# Shaping a nanobody against a trigger factor domain

The binder in this example, a nanobody, covered a helical surface where charged side chains mingled with hydrophobic ones. That surface belonged to a trigger factor C-terminal domain-containing protein from Nitrospirota. All structures and binding effects described here were predicted by computer, and none was measured in a laboratory.

Target: MTRLKVEAKDNKEVSQLMQSAIQAEIKRIEIGLNSTNRIIAEFEKKYGISSEKFVKDFAVGDLKGKDEEYAKWADALKLKKRMEDDLKKLKEVEIENVSFFRG

Starting nanobody: EVKLVESGGGLVQPGGSLRLSCAASGSIFLIYFMGWYRQTPGKQRDLVADIDIYGDTYYGDSVKGRFTISRDNTKNTVYLQMNSLKPEDTAVYYCYGLDYLAQSYWGQGTQVTVSS

Predicted starting complex, target first:
Amino acid sequence: MTRLKVEAKDNKEVSQLMQSAIQAEIKRIEIGLNSTNRIIAEFEKKYGISSEKFVKDFAVGDLKGKDEEYAKWADALKLKKRMEDDLKKLKEVEIENVSFFRG
Amino acid sequence: EVKLVESGGGLVQPGGSLRLSCAASGSIFLIYFMGWYRQTPGKQRDLVADIDIYGDTYYGDSVKGRFTISRDNTKNTVYLQMNSLKPEDTAVYYCYGLDYLAQSYWGQGTQVTVSS
Repeated sequence: MTRLKVEAKDNKEVSQLMQSAIQAEIKRIEIGLNSTNRIIAEFEKKYGISSEKFVKDFAVGDLKGKDEEYAKWADALKLKKRMEDDLKKLKEVEIENVSFFRG
Repeated sequence: EVKLVESGGGLVQPGGSLRLSCAASGSIFLIYFMGWYRQTPGKQRDLVADIDIYGDTYYGDSVKGRFTISRDNTKNTVYLQMNSLKPEDTAVYYCYGLDYLAQSYWGQGTQVTVSS
């Protein structure tokens, strides 16, 4: 769980804006994952192998720069992993209002 | 439309340094991965280095230890510091970007020539 603490004069409004921004980013990443998954599925269909086997068979070395289509497939898989990690992190965020500190 | 604009190429003597820059315009969002490929005539593009939005880097074996990739997320810009340049580094260097929709973008390329 990740807590974001909001310390501001108008912390209720700032907290609501921040929560809305987090939800908007979650939706944006979900859209990106849908697009990326579609691209991956198209490669799997075209070459008749799973992405797991593709990475196993071609994972060592420089897939990027070897064959343009294989590089695109590898890039999509790398991006998918990053976006899944980001989505998990964002869904764990809990916004907490804190009292304004002295100062 | 996303556009990648490279700068910083040129002619340099062996052992010299160059710094490449590539600015991305036309994207509301940061480009998830940015980097550099290079190409010599008659060969496929080789990955030189890339960097994600969190600063995690990858380097090709032939440049590791000599080149440093970095990015400035406030400018949506990636840099390649190239030190200890060798004649073998002579190539057209292309900026590369991969956005959150898995769309790839390429710059027009900038020539780097290392010769005495």

Numbering runs sequentially along each chain, without an antibody scheme. Each variant was built on, and compared with, the best design so far, called the template.

## 1. F29W/Y54N/D99E

The binder's Phe29 rested on the target's Arg28, Tyr54 lay against Arg82 and hydrogen-bonded to Asp86, and Asp99 grazed Leu79. With these three changes, computed binding fell sharply. No reliable pose emerged, so the cause could not be located.

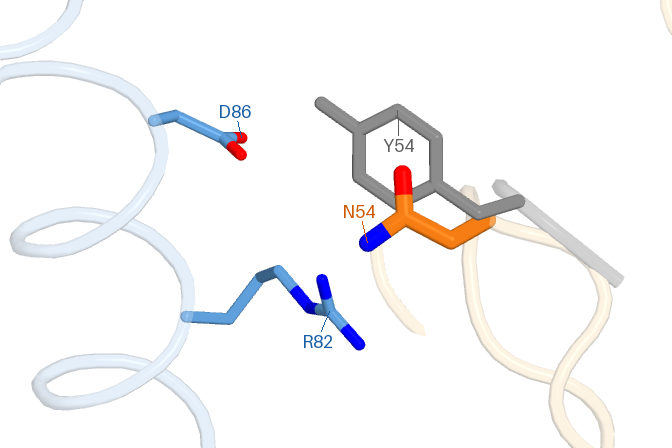
Y54N is laid onto the template's pose, with the old side chain gray, the new one orange and the target's Arg82 and Asp86 blue. Only one of the repeated predictions is pictured each time, with dashes for its possible hydrogen bonds; some don't hold up in repeat predictions, and the text doesn't count them.

## 2. Y54E/Y58F/Y100N

Tyr54 met the target's Arg82 and Asp86, Tyr58 had no stable partner, and Tyr100 covered Arg28 and Gly32. The modelled interface deteriorated. Glu54 paired with Arg82, Asn100 hydrogen-bonded to Arg28, and Phe58 reached the target around Lys64. However, the nanobody shifted and its Asp50 and Asp56 lost their salt bridges, which may have outweighed the gains.

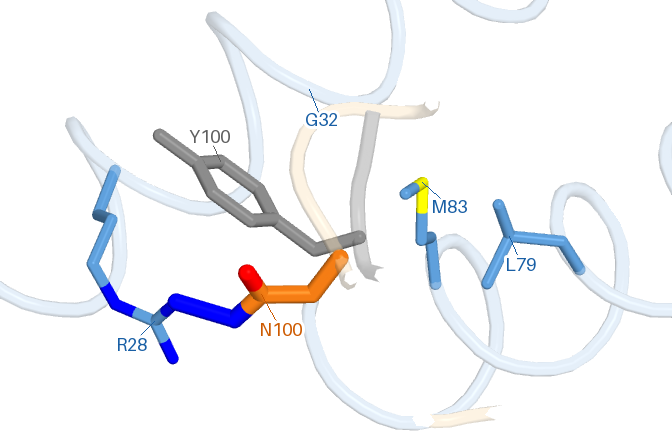
Y100N is shown with the target's Arg28, Gly32, Leu79 and Met83.

## 3. D99Y

Asp99, in CDR3, only brushed the target's Leu79. Computed binding went down with tyrosine there, and the pose became uncertain. So faint an original contact did not explain the loss.

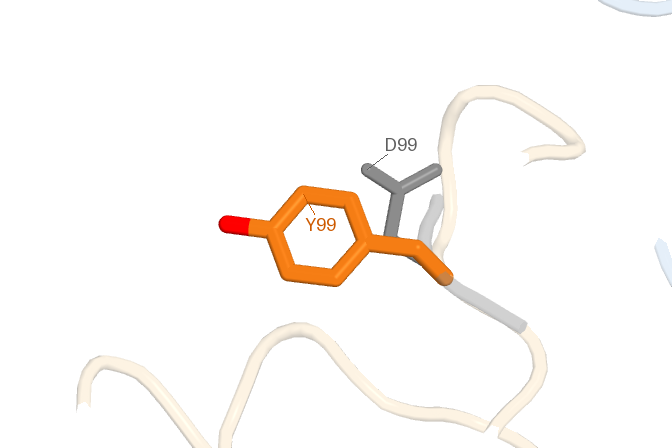
D99Y is shown with no target residue near enough to draw.

## 4. F33Y/D52L/L98F/Y100F

Phe33 lay on the target's Lys78 and Leu79, Asp52 paired with Arg82, Leu98 touched Asp75 and Leu79, and Tyr100 covered Arg28 and Gly32. The modelled interface deteriorated badly, leaving no dependable pose. With so many contact residues altered, none could be singled out.

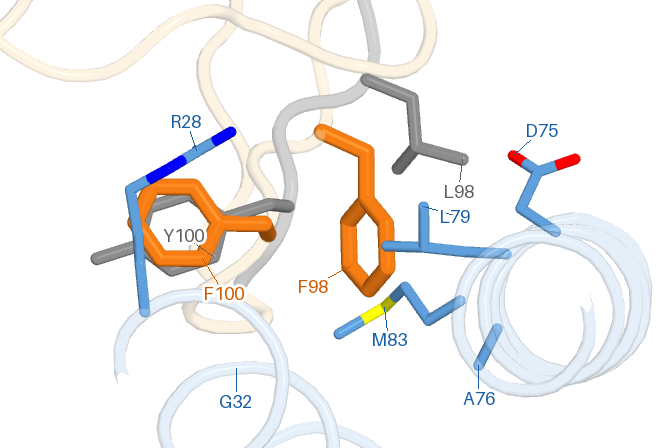
Y100F and L98F appear with target residues including Arg28, Asp75 and Leu79.

## 5. L98Y

Leu98 sat against the target's Asp75 and Leu79. This change alone lowered computed binding, and the nanobody could not be placed reliably. A rigid aromatic ring may have fitted less well than branched leucine.

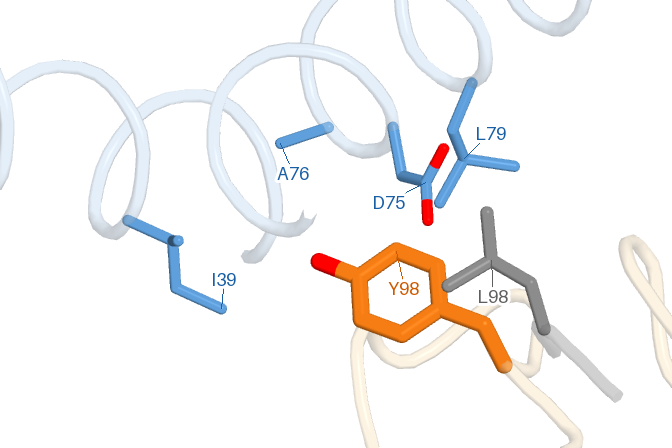
L98Y is shown among the target's Ile39, Asp75, Ala76 and Leu79.

## 6. D52G/Y58E/L101V

Asp52 formed a salt bridge with the target's Arg82, Tyr58 lacked a steady partner, and Leu101 made a backbone hydrogen bond to Ser35. Computed binding went up, and this variant became the template.

Glu58 paired with the target's Lys78, while Gly52 and Val101 made only marginal contact. The pose shifted, bringing the binder's Tyr32 onto Ile29 and moving Tyr54's hydrogen bond from Asp86 to Glu25. Either the new charge pair or this reseating may have helped.

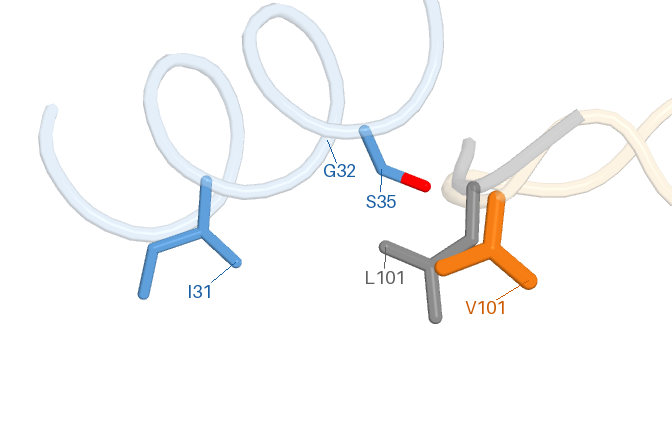
L101V is shown near the target's Ile31, Gly32 and Ser35.

## 7. F33I

Phe33, in CDR1, now leaned on the target's Lys78 and Arg82. The modelled interface improved with isoleucine, which was carried forward.

Ile33 kept both partners and also reached Leu79, while the binder's framework Tyr37 gained a hydrogen bond to Lys78. A smaller, branched side chain probably nestled better between the leucine and the hydrocarbon stems of the basic residues. The gain came even though Glu58 lost its salt bridge to Lys78.

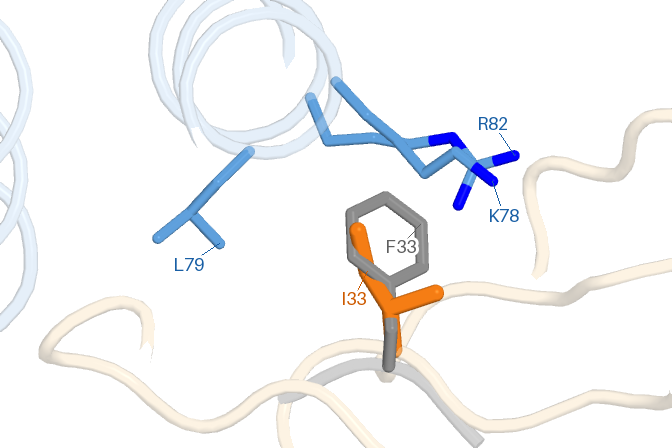
F33I is shown against the target's Lys78, Leu79 and Arg82.

## 8. F29I/G52T/Y54H/D56N

Phe29 rested on the target's Arg28, Gly52 skimmed Arg82, and Tyr54 touched Glu25 and Asp86. Asp56 paired with Arg82 but also lay near the target's negative Asp85. Computed binding rose, making this variant the template.

Thr52 fitted against Arg82 and hydrogen-bonded to Asp86. His54 kept the hydrogen bond to Glu25 and extended to Leu90. Asn56 made a backbone hydrogen bond with Arg82, Glu58 gained a salt bridge to that arginine, and Ile29 made no lasting contact. Fuller CDR2 packing and relief of charge repulsion plausibly contributed, though no change was tested alone.

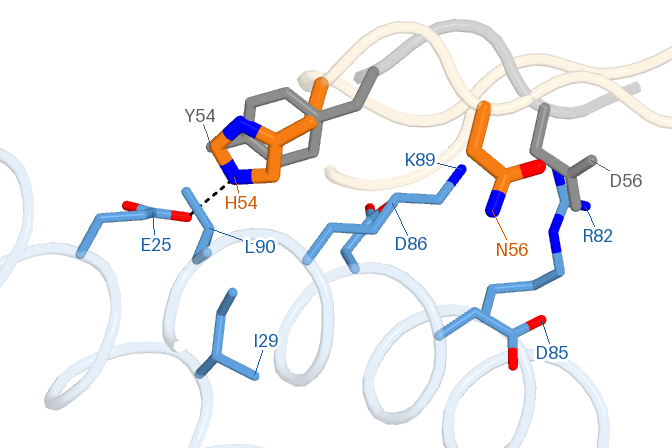
Y54H and D56N appear with target residues including Glu25, Arg82, Asp85, Asp86 and Leu90.

## 9. L30E/Y100D/A102T

Leu30 lay on the target's Arg28, and Ala102 on Ala76. Tyr100 spanned Arg28 and Met83 and hydrogen-bonded to Glu25. Computed binding declined. Thr102 added contact with Asp75, but Glu30 and Asp100 scarcely reached the target. Neither acid formed a salt bridge with Arg28, so packing was apparently surrendered for little return.

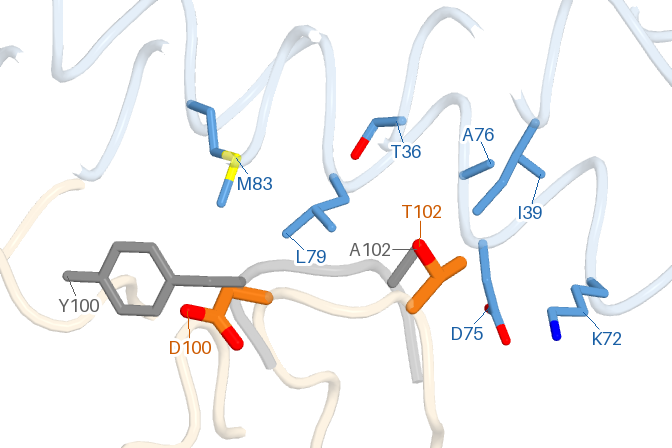
Y100D and A102T appear with target residues including Asp75, Ala76, Leu79 and Met83.

## 10. D50Q/L98D/D99Q

Asp50 bridged the target's Lys78 and Arg82, Leu98 nestled among Asp75, Lys78 and Leu79, and Asp99 grazed Leu79. Computed binding dropped steeply, and no trustworthy pose remained. Neutralizing Asp50 and placing an acid beside the target's Asp75 were both plausible causes.

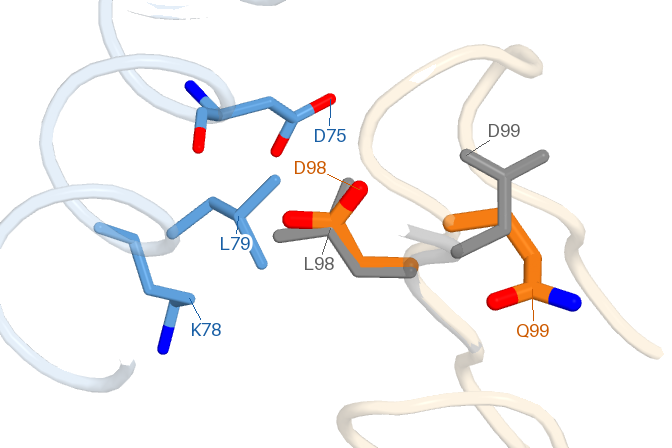
L98D and D99Q are laid onto the template's pose beside the target's Asp75, Lys78 and Leu79.

## 11. Y32R

Tyr32 lay across the target's Ile29, Leu79 and Met83 and hydrogen-bonded to Asp86. This single change made the modelled interface deteriorate severely.

Arg32 formed a salt bridge with Glu25 but came close to the positive Arg28 and lost Ile29 and Asp86. The binder's Tyr100 also lost Glu25. A charge pair seemingly could not replace a ring that covered hydrophobic surface while its hydroxyl engaged an acid.

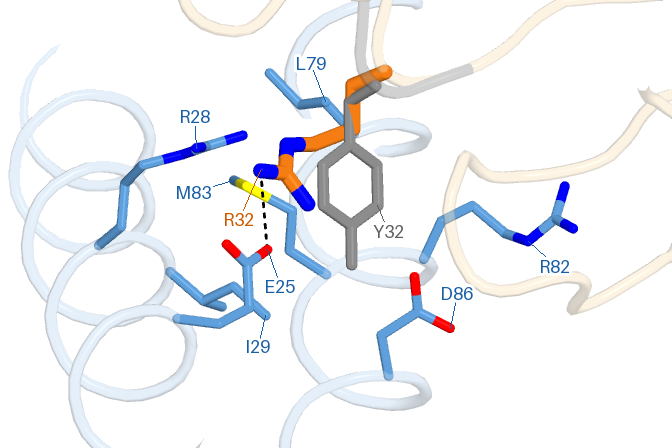
Y32R is shown with target residues including Glu25, Arg28, Ile29, Met83 and Asp86.

## 12. I33S/N56D/E58Y

Ile33 touched the target's Lys78, Leu79 and Arg82, Asn56 made a backbone hydrogen bond with Arg82, and Glu58 paired with Lys81 and Arg82. Computed binding went down.

Ser33 merely brushed Arg82. Asp56 paired with Lys89 but sat near the negative Asp86, and Tyr58 traded salt bridges for a hydrogen bond to Asp85. Thinner packing and poorer charge matching may both have mattered.

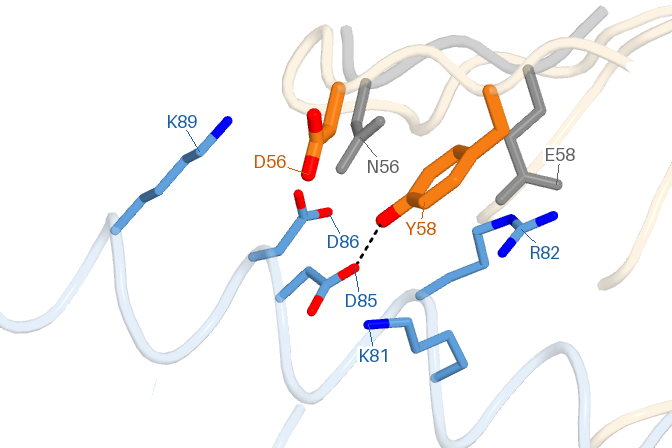
N56D and E58Y appear with the target's Lys81, Arg82, Asp85, Asp86 and Lys89.

## 13. Y32G/I33V/Y96F/V101G

Tyr32 and Ile33 covered the target's surface around Leu79, Tyr96 hydrogen-bonded to Asp75, and Val101 lightly touched Ser35, Ile39 and Leu79. The modelled interface deteriorated greatly. Gly32 and Phe96 had no steady partners, Val33 retained only Arg82, and Gly101 remained peripheral. Stripping side-chain bulk and a bonding hydroxyl probably left the centre poorly anchored.

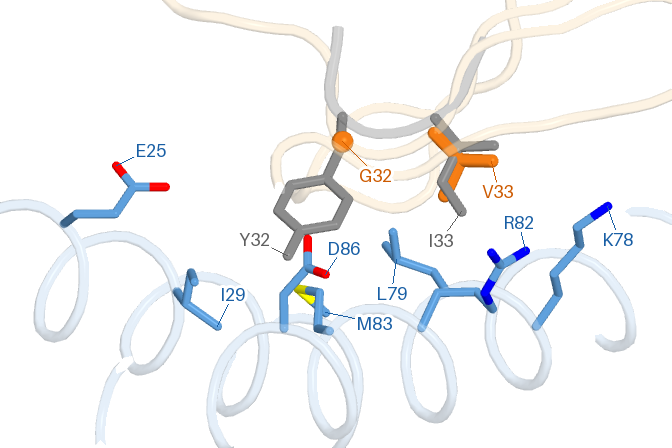
Y32G and I33V appear with target residues including Ile29, Leu79, Arg82 and Met83.

## 14. T57G

Thr57, in CDR2, barely reached the target's Arg82. Computed binding was essentially unchanged, and the template was retained. Gly57 made similarly faint contact, suggesting that this side chain contributed little.

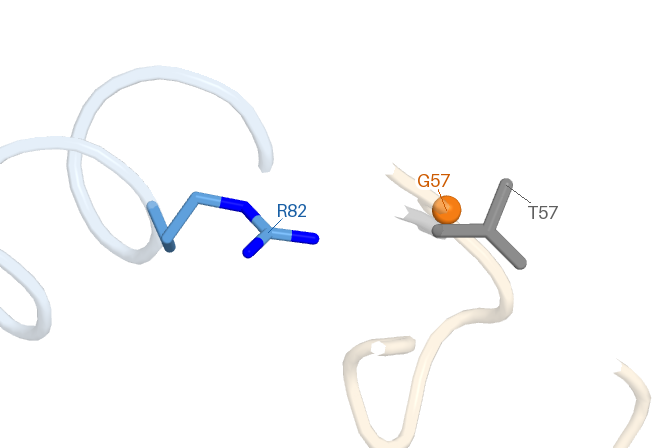
T57G is shown beside the target's Arg82.

## 15. I51W/I53L/L98Y

Ile51 skimmed the target's Arg82, Ile53 skimmed Glu25, and Leu98 touched Asp75, Lys78 and Leu79. Computed binding fell a long way.

Trp51 gained nothing, and Leu53 lost contact. Tyr98 hydrogen-bonded to Asp75, but both it and Tyr32 lost Leu79. Together with variant 5, this suggested that tyrosine fitted poorly at position 98, although the CDR2 changes may have added to the loss.

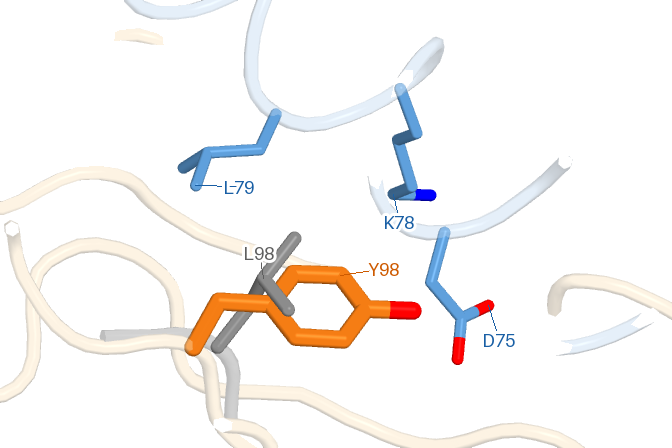
L98Y is shown with the target's Asp75, Lys78 and Leu79.

## 16. D50E/I53D/Y100R/A102S

Asp50 paired with the target's Lys78 and Arg82, Ile53 grazed Glu25, Tyr100 spanned Glu25, Arg28 and Met83, and Ala102 touched Ala76. The modelled interface deteriorated sharply.

Glu50 kept its salt bridges, while Asp53 and Ser102 made little or no contact. Arg100 paired with Glu25 but approached the like-charged Arg28. The binder's Ile33 lost Lys78 and Leu79, and Tyr32 lost Ile29, so repulsion and loosened packing may have shared the blame.

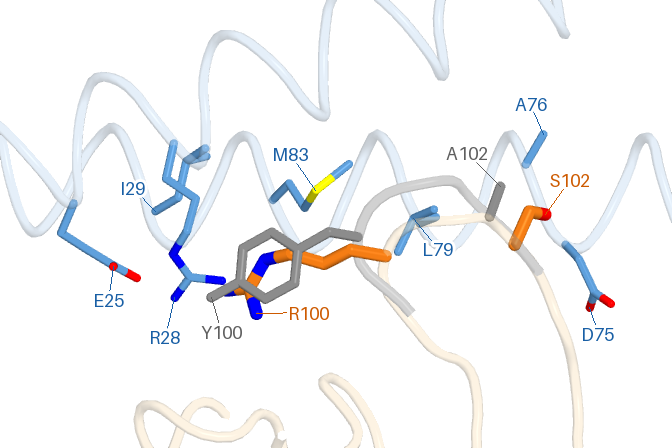
Y100R and A102S appear with target residues including Glu25, Arg28, Ala76 and Met83.

## What the target wants from a binder

Variant 8 was the best design overall, with a confidently modelled interface and computed binding far above the start. It carried F29I/F33I/D52T/Y54H/D56N/Y58E/L101V.

Final nanobody: EVKLVESGGGLVQPGGSLRLSCAASGSIILIYIMGWYRQTPGKQRDLVADITIHGNTEYGDSVKGRFTISRDNTKNTVYLQMNSLKPEDTAVYYCYGLDYVAQSYWGQGTQVTVSS

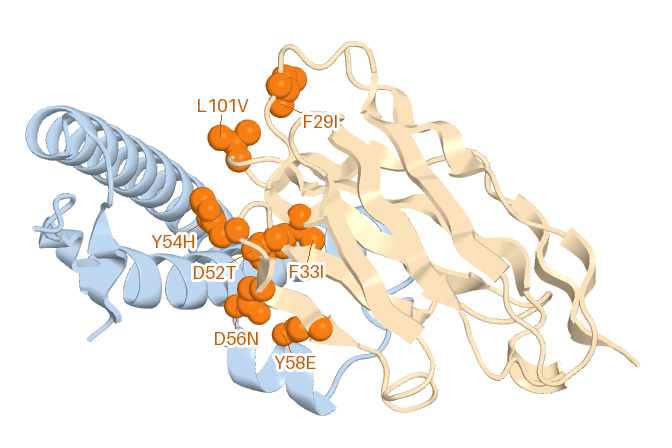
The final complex shows the target in pale blue and the binder in pale orange, with side chains that differ from the start as orange spheres.

The predictions favored close packing around the target's Leu79 and Met83, using tyrosine at binder position 32 and branched hydrophobic side chains at 33 and 98. Single changes supported all three choices.

The evidence around this centre came from combined changes and was less direct. Acids at binder positions 50 and 58 matched the target's Lys78, Lys81 and Arg82. Neutral polar Thr52, His54 and Asn56 suited the region where Arg82 neighboured Glu25, Asp85 and Asp86. The binder's Tyr96 and Tyr100 combined packing with hydrogen bonds to the target's Asp75 and Glu25, respectively.

The predictions disfavored arginine near the target's Arg28, even when it gained a salt bridge, as well as tyrosine at binder position 98 and variants that hollowed out positions 32 and 33. Asp99 also seemed best left alone: it hardly touched the target, yet every variant that replaced it lost a reliable pose.